Engineer: The target is an NrdH-like glutaredoxin, with this sequence: MAHFLKLMRSDREDLTYALHDDADPSEVERSLAEAGVEDVVRVPTRLKDQLRETALYVRIGRWDAWQVFSHDPEIPE

The starting binder is a nanobody: QVQLQESGGGLVQAGGSLRLSCAASGTTYNILEMGWYRQAPGKEREFVAAIDRGGRTLYADSVKGRFTISRDNAKNTVYLQMNSLKPEDTAVYYCAVTRFDDDYGVSTPYWGQGTQVTVSS

The predicted pose of the binder on its target:
């Protein structure tokens, strides 16, 4: 089961990131929910063309909504 | 928008040294991490080294003790000193940076075009 973070804001396209395989989606949710408006949270994401540790840095206060969700890995190849 | 310019690649004999440079230009404030990846023909791109804003480094096991990453924050430039080069180090080396966009509230990776390093035996 793969996990994703979706960021939503009415004046922008949604952004979707695959969480790193070792990331705990519940801990990601907790970190984002507890973040203050100006806090930057590090979210482990799946390596694509990312640097070290495949992380996303996000200031969740810039977004209207967000969702951590799951998807069956692999279907479209 | 960050533009990356790599330099320093080339042909070198085994046991030799090269120093790669990558200068970032454009919107360069909030560059958090800079690093290097490499890709040999027919192989997956692999991590080589990274350095964060505070100077903490991370290296792939295959290059530890031979390669040294460093960063000049005033010039927004990352360097890779490659010593004791082996034919196995032959690859295209890509510079990469991660920049945090305060208005967008997320980090964005940027990649260079790559520079060829060829180590002859």
């Amino acid at each position: 089961m793969a996990h994703f973070l979706k960021l939503m804001r009415s004046d922008r396209e949604d952004l979707t990131y695959a969480l790193h395989d070792d990331a705990d989606p519940s801990e990601v949710e907790r970190s984002l929910a507890e973040a203050g408006v100006e806090d930057v949270v590090r979210v482990p994401t799946r390596l694509k063309d990312q640097l070290r540790e495949t992380a996303l840095y996000v200031r969740i206060g810039r977004w209207d909504a967000w969702q951590v969700f799951s998807h069956d890995p692999e279907i479209p190849e | 928008q960050v533009q990356l310019q790599e330099s320093g690649g080339g042909l070198v004999q085994a046991g030799g040294s090269l120093r790669l440079s990558c200068a970032a230009s454009g919107t360069t404030y909030n560059i958090l991490e800079m690093g290097w990846y490499r890709q040999a023909p027919g192989k997956e791109r692999e991590f080589v080294a990274a350095i964060d804003r505070g100077g903490r480094t991370l290296y792939a096991d295959s290059v530890k003790g031979r390669f040294t990453i460093s960063r000049d924050n005033a010039k927004n430039t990352v360097y890779l000193q490659m010593n004791s080069l082996k034919p196995e180090d032959t690859a295209v080396y890509y510079c990469a940076v991660t920049r945090f966009d305060d208005d967008y509230g997320v980090s964005t990776p940027y990649w260079g075009q790559g520079t060829q390093v060829t180590v002859s035996s």

How does it sit on the target?

Analyst: The structures and outcomes here are all predictions, with no binding measurements behind them. Numbering runs sequentially along each chain and follows no antibody scheme.

CDR3 makes most of the contacts, lying along a target strand. The binder's Gly105 and Ser107 form backbone-to-backbone hydrogen bonds with target Arg59 and Tyr57, respectively, while its Phe100, Tyr104 and Val106 pack on and around that strand. Binder Asp102 forms a salt bridge with target Arg59. From CDR1, Leu32 rests against target Tyr57, and Glu33 pairs with target Arg52.

Engineer: Let's call the best design so far the parent and compare each mutant with it. What does Val106Trp in CDR3 do?

Analyst: Computed binding goes down sharply. Valine nestles against target Leu56, Val58 and Trp63, whereas the tryptophan mutant has no reliable bound arrangement. The site is hydrophobic, but a bulky indole probably cannot fit while the neighboring backbone stays paired with the strand.

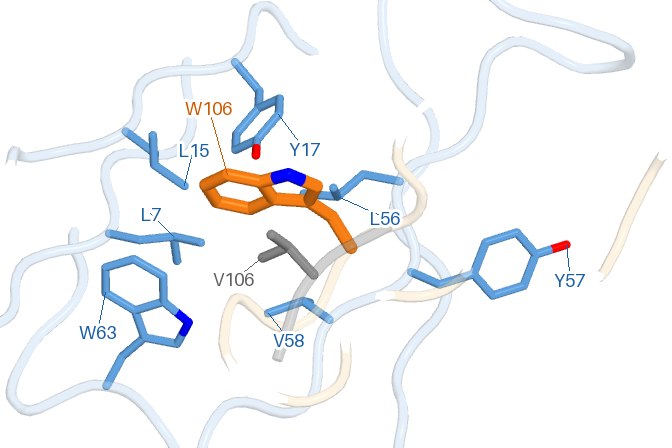
Val106Trp laid onto the parent's pose, with the old side chain gray, the new one orange and target residues, including Leu56, Val58 and Trp63, blue. Dashes in these pictures mark polar contacts in a single prediction; the text follows the consensus of the predictions, so the two can differ.

Engineer: And next door, Ser107Met?

Analyst: That mutant is predicted to bind far more weakly. Besides pairing backbones with target Tyr57, serine lies against it and hydrogen bonds to its main chain through the hydroxyl. With methionine, the binder cannot be placed with confidence. Losing the hydroxyl, adding length, or both may upset the pairing.

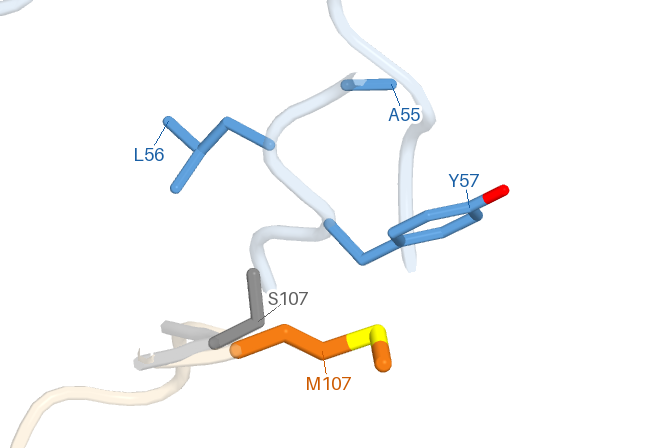
Ser107Met beside target Ala55, Leu56 and Tyr57.

Engineer: What about Tyr104Phe, in the same loop?

Analyst: The predicted effect is neutral, so tyrosine stays. Either ring lies against target Arg12 and Leu15, and the backbone hydrogen bond to target Trp63 persists. Binder Trp111 also picks up a contact with target Leu47, without evident benefit. The tyrosine hydroxyl appears dispensable.

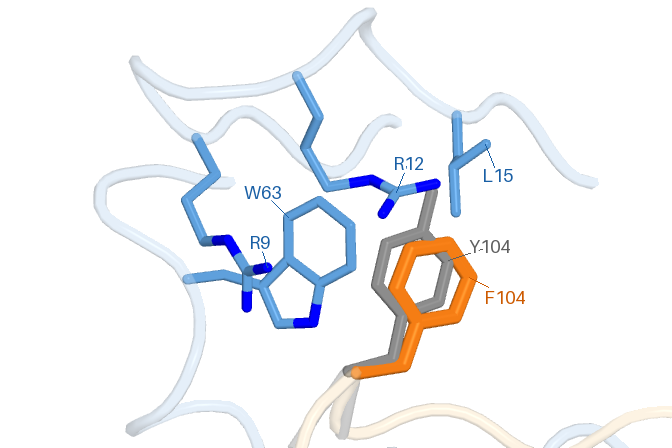
Tyr104Phe with target Arg9, Arg12, Leu15 and Trp63.

Engineer: How does Ala96Gly fare, at the base of CDR3?

Analyst: It is about level with the parent by the score and is not kept. Neither residue makes a lasting contact with the target, which may be why the methyl group matters little. Elsewhere, binder Trp111 comes to touch target Leu51.

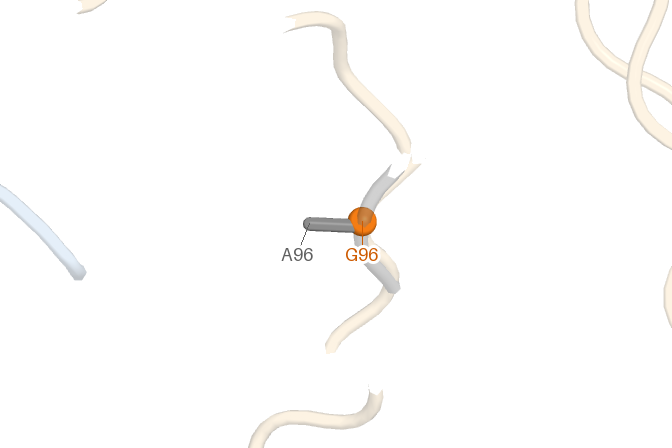
Ala96Gly with the parent laid onto the mutant's pose and no target residue near enough to draw.

Engineer: What happens with Phe100Tyr in CDR3?

Analyst: The predicted effect is negative, and phenylalanine stays. Its ring contacts target Val40, Tyr57, Val58 and Arg59, while tyrosine keeps only Val40 and Tyr57. A new salt bridge from binder Asp102 to target Arg62 does not make up the difference. A hydroxyl is costly to bury without a partner, so it may push the ring out of its seat.

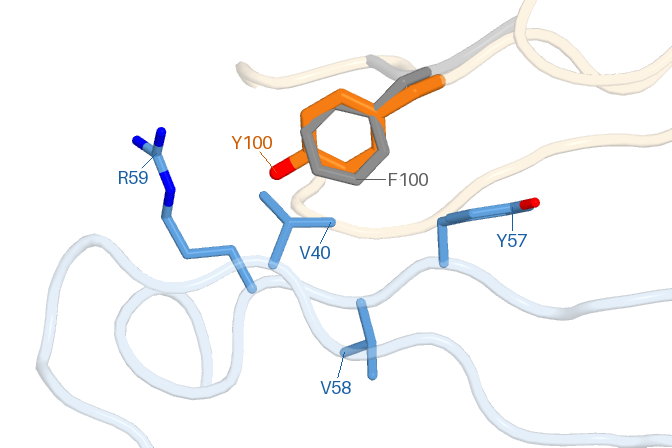
Phe100Tyr with target Val40, Tyr57, Val58 and Arg59.

Engineer: And Leu32Tyr, over in CDR1?

Analyst: This mutant is predicted to bind more tightly and becomes the parent. Leucine touches only target Tyr57, whereas tyrosine holds that contact and reaches target Val40 too. The broad ring plausibly covers more of the patch that binder Phe100 also uses.

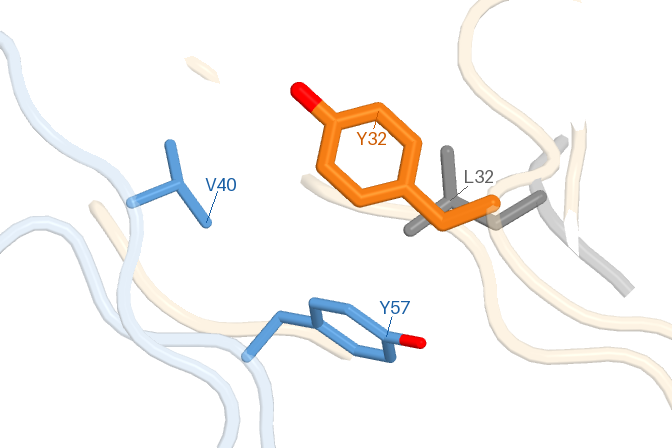
Leu32Tyr beside target Val40 and Tyr57.

Engineer: What does the charge reversal Glu33Arg do in CDR1?

Analyst: Computed binding is about unchanged, so glutamate remains. In this parent, Glu33 forms a salt bridge with target Arg42 and both touches and hydrogen bonds to target Tyr57. Arginine instead pairs with target Glu53, hydrogen bonds to the backbone of target Leu51 and lies against both.

The whole pose shifts. Binder Tyr37 gains contact with target Asp49 and hydrogen bonds to the backbones of target Gln50 and Leu51. Meanwhile, binder Tyr32, Thr98 and Val106 lose touch with target Val40, Tyr57 and Leu15, respectively. The gains and losses seem to cancel.

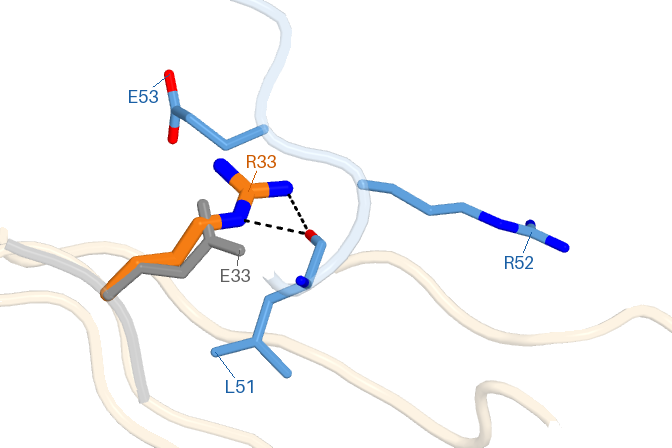
Glu33Arg with target Leu51, Arg52 and Glu53, the parent laid onto the mutant's pose.

Engineer: How about Pro109Asn, late in CDR3?

Analyst: It makes no real difference by the score, and proline is retained. Proline only grazes target Thr54, while asparagine hydrogen bonds to the backbone of target Ala55. That bond may merely repay the cost of shedding water and giving up proline's rigidity.

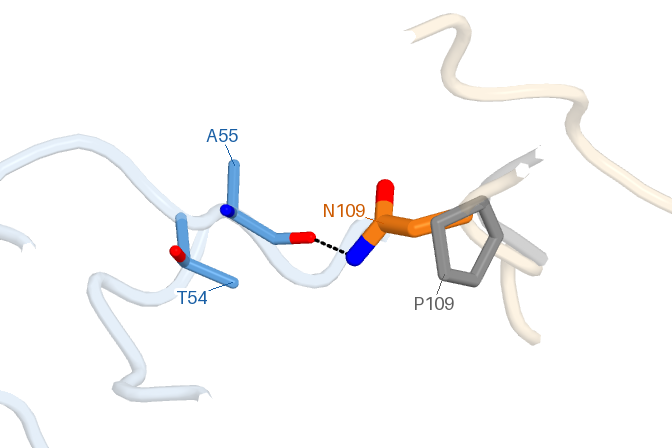
Pro109Asn near target Thr54 and Ala55.

Engineer: What comes of Thr98Leu, also in CDR3?

Analyst: Computed binding goes up, and this swap joins Leu32Tyr in the parent. Threonine contacts target Tyr57, and leucine spans both that residue and target Ala55. A longer, wholly nonpolar side chain probably suits the surface formed by that methyl group and ring.

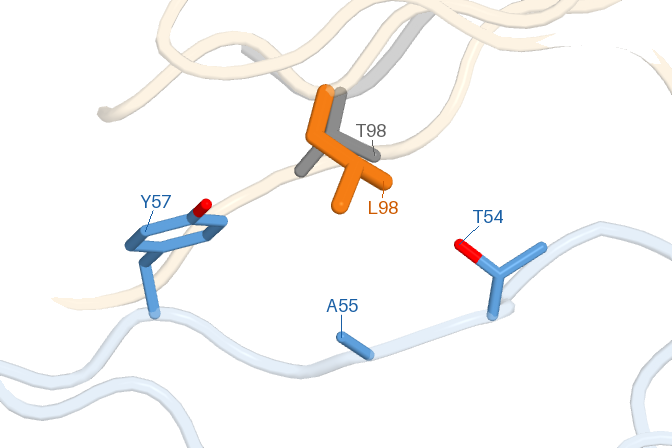
Thr98Leu with target Thr54, Ala55 and Tyr57.

Engineer: And Leu58Met in CDR2?

Analyst: The mutant is predicted to bind about as tightly as the parent, so it is set aside. Leucine scarcely reaches target Arg42, and methionine settles against it. Extra contact between two flexible side chains may be worth little.

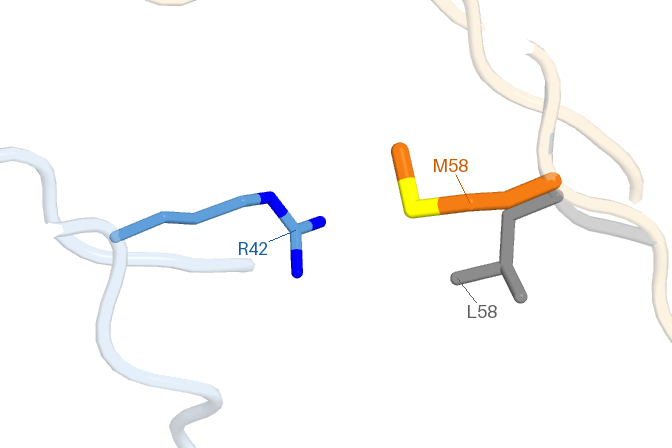
Leu58Met beside target Arg42.

Engineer: Back in CDR3, what does Asp102Gln do?

Analyst: Computed binding holds roughly steady, and aspartate stays. The salt bridge with target Arg59 becomes a hydrogen bond, while the binder's backbone still bonds to target Arg62. A neutral polar partner for Arg59 seems to serve about as well as a charged one.

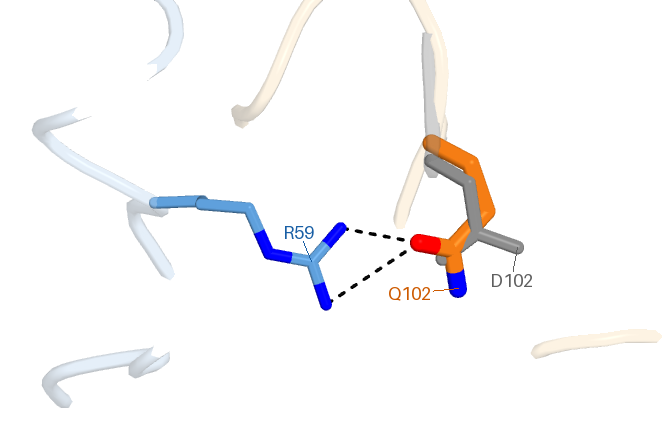
Asp102Gln beside target Arg59.

Engineer: What about Ser107Glu in that loop?

Analyst: It is far inferior by the score. Serine's close hydrogen bonding with target Tyr57 gives way to a complex too uncertain to read contacts from. Glutamate and methionine differ in polarity, but both are longer than serine and lack its hydroxyl. That suggests a need for a small hydrogen bond donor, though these swaps don't separate size from bonding.

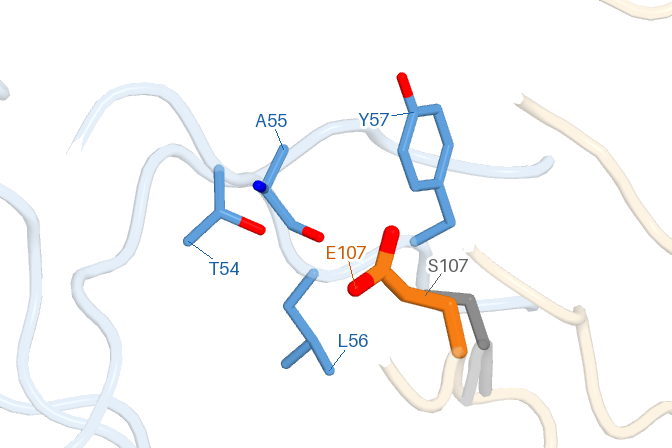
Ser107Glu with target Thr54, Ala55, Leu56 and Tyr57.

Engineer: How does Gly105Phe fare, two positions earlier?

Analyst: The predicted effect is strongly negative. Glycine pairs its backbone with that of target Arg59, and with phenylalanine no convincing binding mode emerges. Glycine may allow a close approach or a backbone bend that a large side chain prevents.

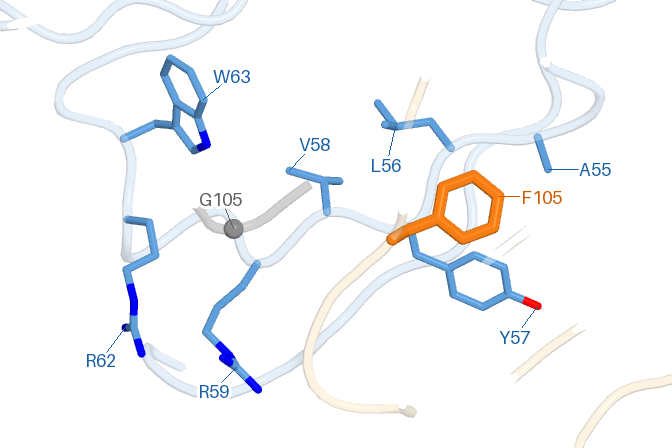
Gly105Phe laid onto the parent's pose, with target residues including Val58, Arg59, Arg62 and Trp63.

Engineer: And Glu33Ala in CDR1?

Analyst: Computed binding falls steeply. Alanine cannot reproduce glutamate's salt bridge to target Arg42 or its hydrogen bond to target Tyr57, and the binder's placement becomes uncertain. Since arginine is tolerated, negative charge itself doesn't seem essential. The position more likely needs a long polar side chain that can reach a partner.

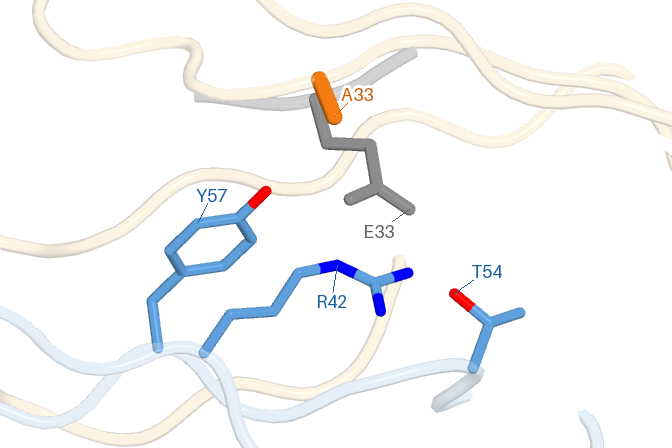
Glu33Ala laid onto the parent's pose, with target Arg42, Thr54 and Tyr57.

Engineer: What does Val106Ala do in CDR3?

Analyst: This mutant is predicted to bind much more weakly. In the current parent, valine sits among target Leu15, Leu56, Val58 and Trp63, while alanine yields no dependable pose. Taken with the tryptophan result, this suggests a pocket that alanine underfills and tryptophan overfills.

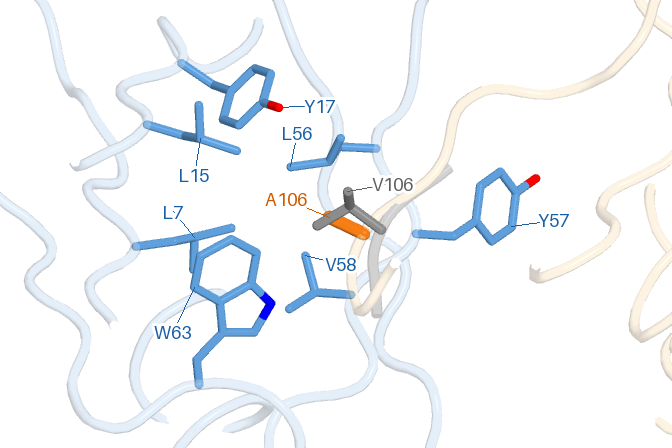
Val106Ala with target residues including Leu15, Leu56, Val58 and Trp63.

Engineer: How does the CDR3 swap Tyr104Phe behave on the current parent?

Analyst: Again the predicted effect is negligible, and tyrosine is kept. Both rings contact target Arg12, Leu15 and Trp63, with the backbone bond to Trp63 intact, although binder Val106 loses touch with target Leu15. On both parents, the hydroxyl seems to add little.

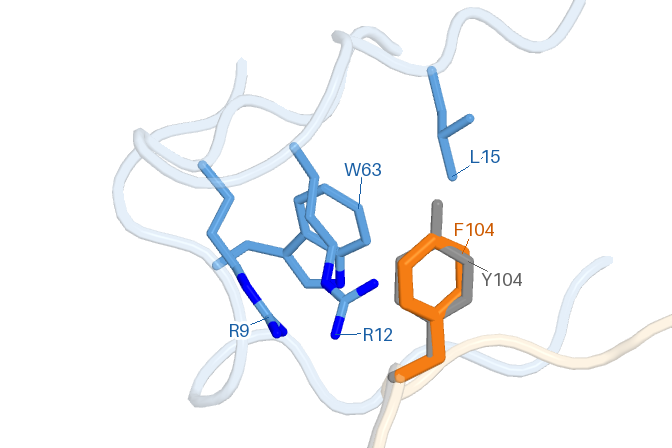
Tyr104Phe beside target Arg9, Arg12, Leu15 and Trp63.

Engineer: And Tyr29Phe in CDR1?

Analyst: By the score it is greatly inferior, so the parent stands. Binder Tyr29 has no consistent contact with the target, yet the mutant cannot be positioned reliably. The contacts don't explain this. The hydroxyl might help shape the binder's own loops, but that is a guess.

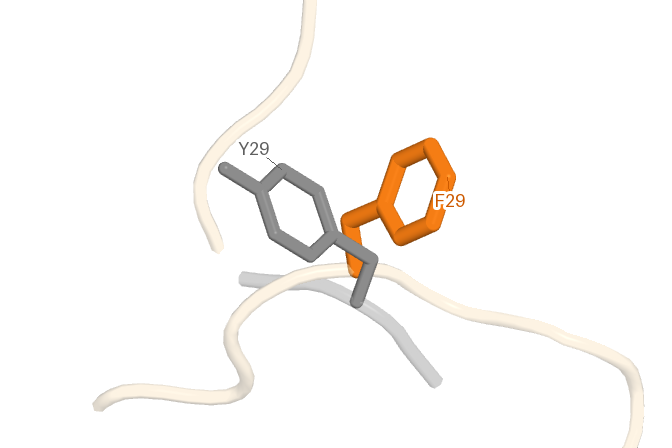
Tyr29Phe laid onto the parent's pose, with no target residue near enough to draw.

Engineer: Which design comes out best overall?

Analyst: The one carrying Leu32Tyr + Thr98Leu: QVQLQESGGGLVQAGGSLRLSCAASGTTYNIYEMGWYRQAPGKEREFVAAIDRGGRTLYADSVKGRFTISRDNAKNTVYLQMNSLKPEDTAVYYCAVLRFDDDYGVSTPYWGQGTQVTVSS

It is predicted to bind far more tightly than the start, with moderate confidence in the modelled interface. The framework takes part too: binder Tyr37 hydrogen bonds to target Thr54, and binder Arg45 and Trp111 lie against target Leu51.

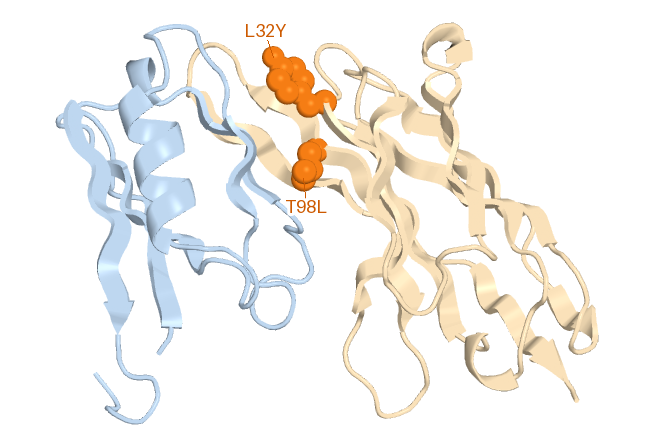
The whole final complex, target pale blue and binder pale orange, with the Leu32Tyr + Thr98Leu side chains as orange spheres.

Engineer: So what does this target want from a binder?

Analyst: The predictions favor a CDR3 that pairs with the target's backbone at Tyr57 and Arg59, using glycine at binder position 105 and serine at 107. Between them, a valine-sized hydrophobic side chain at 106 fills the pocket. They also favor broad coverage of target Val40, Ala55 and Tyr57, supplied by the binder's tyrosine at 32, leucine at 98 and phenylalanine at 100.

Binder position 33 does best with a long, charged side chain that finds a partner. There is latitude at 102, where aspartate or glutamine serves, and at 104, where tyrosine or phenylalanine does. Added contacts at 58 and 109 bring no computed gain.

The predictions argue against bulk at binder positions 105 and 107, a much larger or smaller residue at 106, a ring hydroxyl at 100, and trimming 33 to alanine. They also favor keeping the binder's Tyr29, even though it has no steady hold on the target.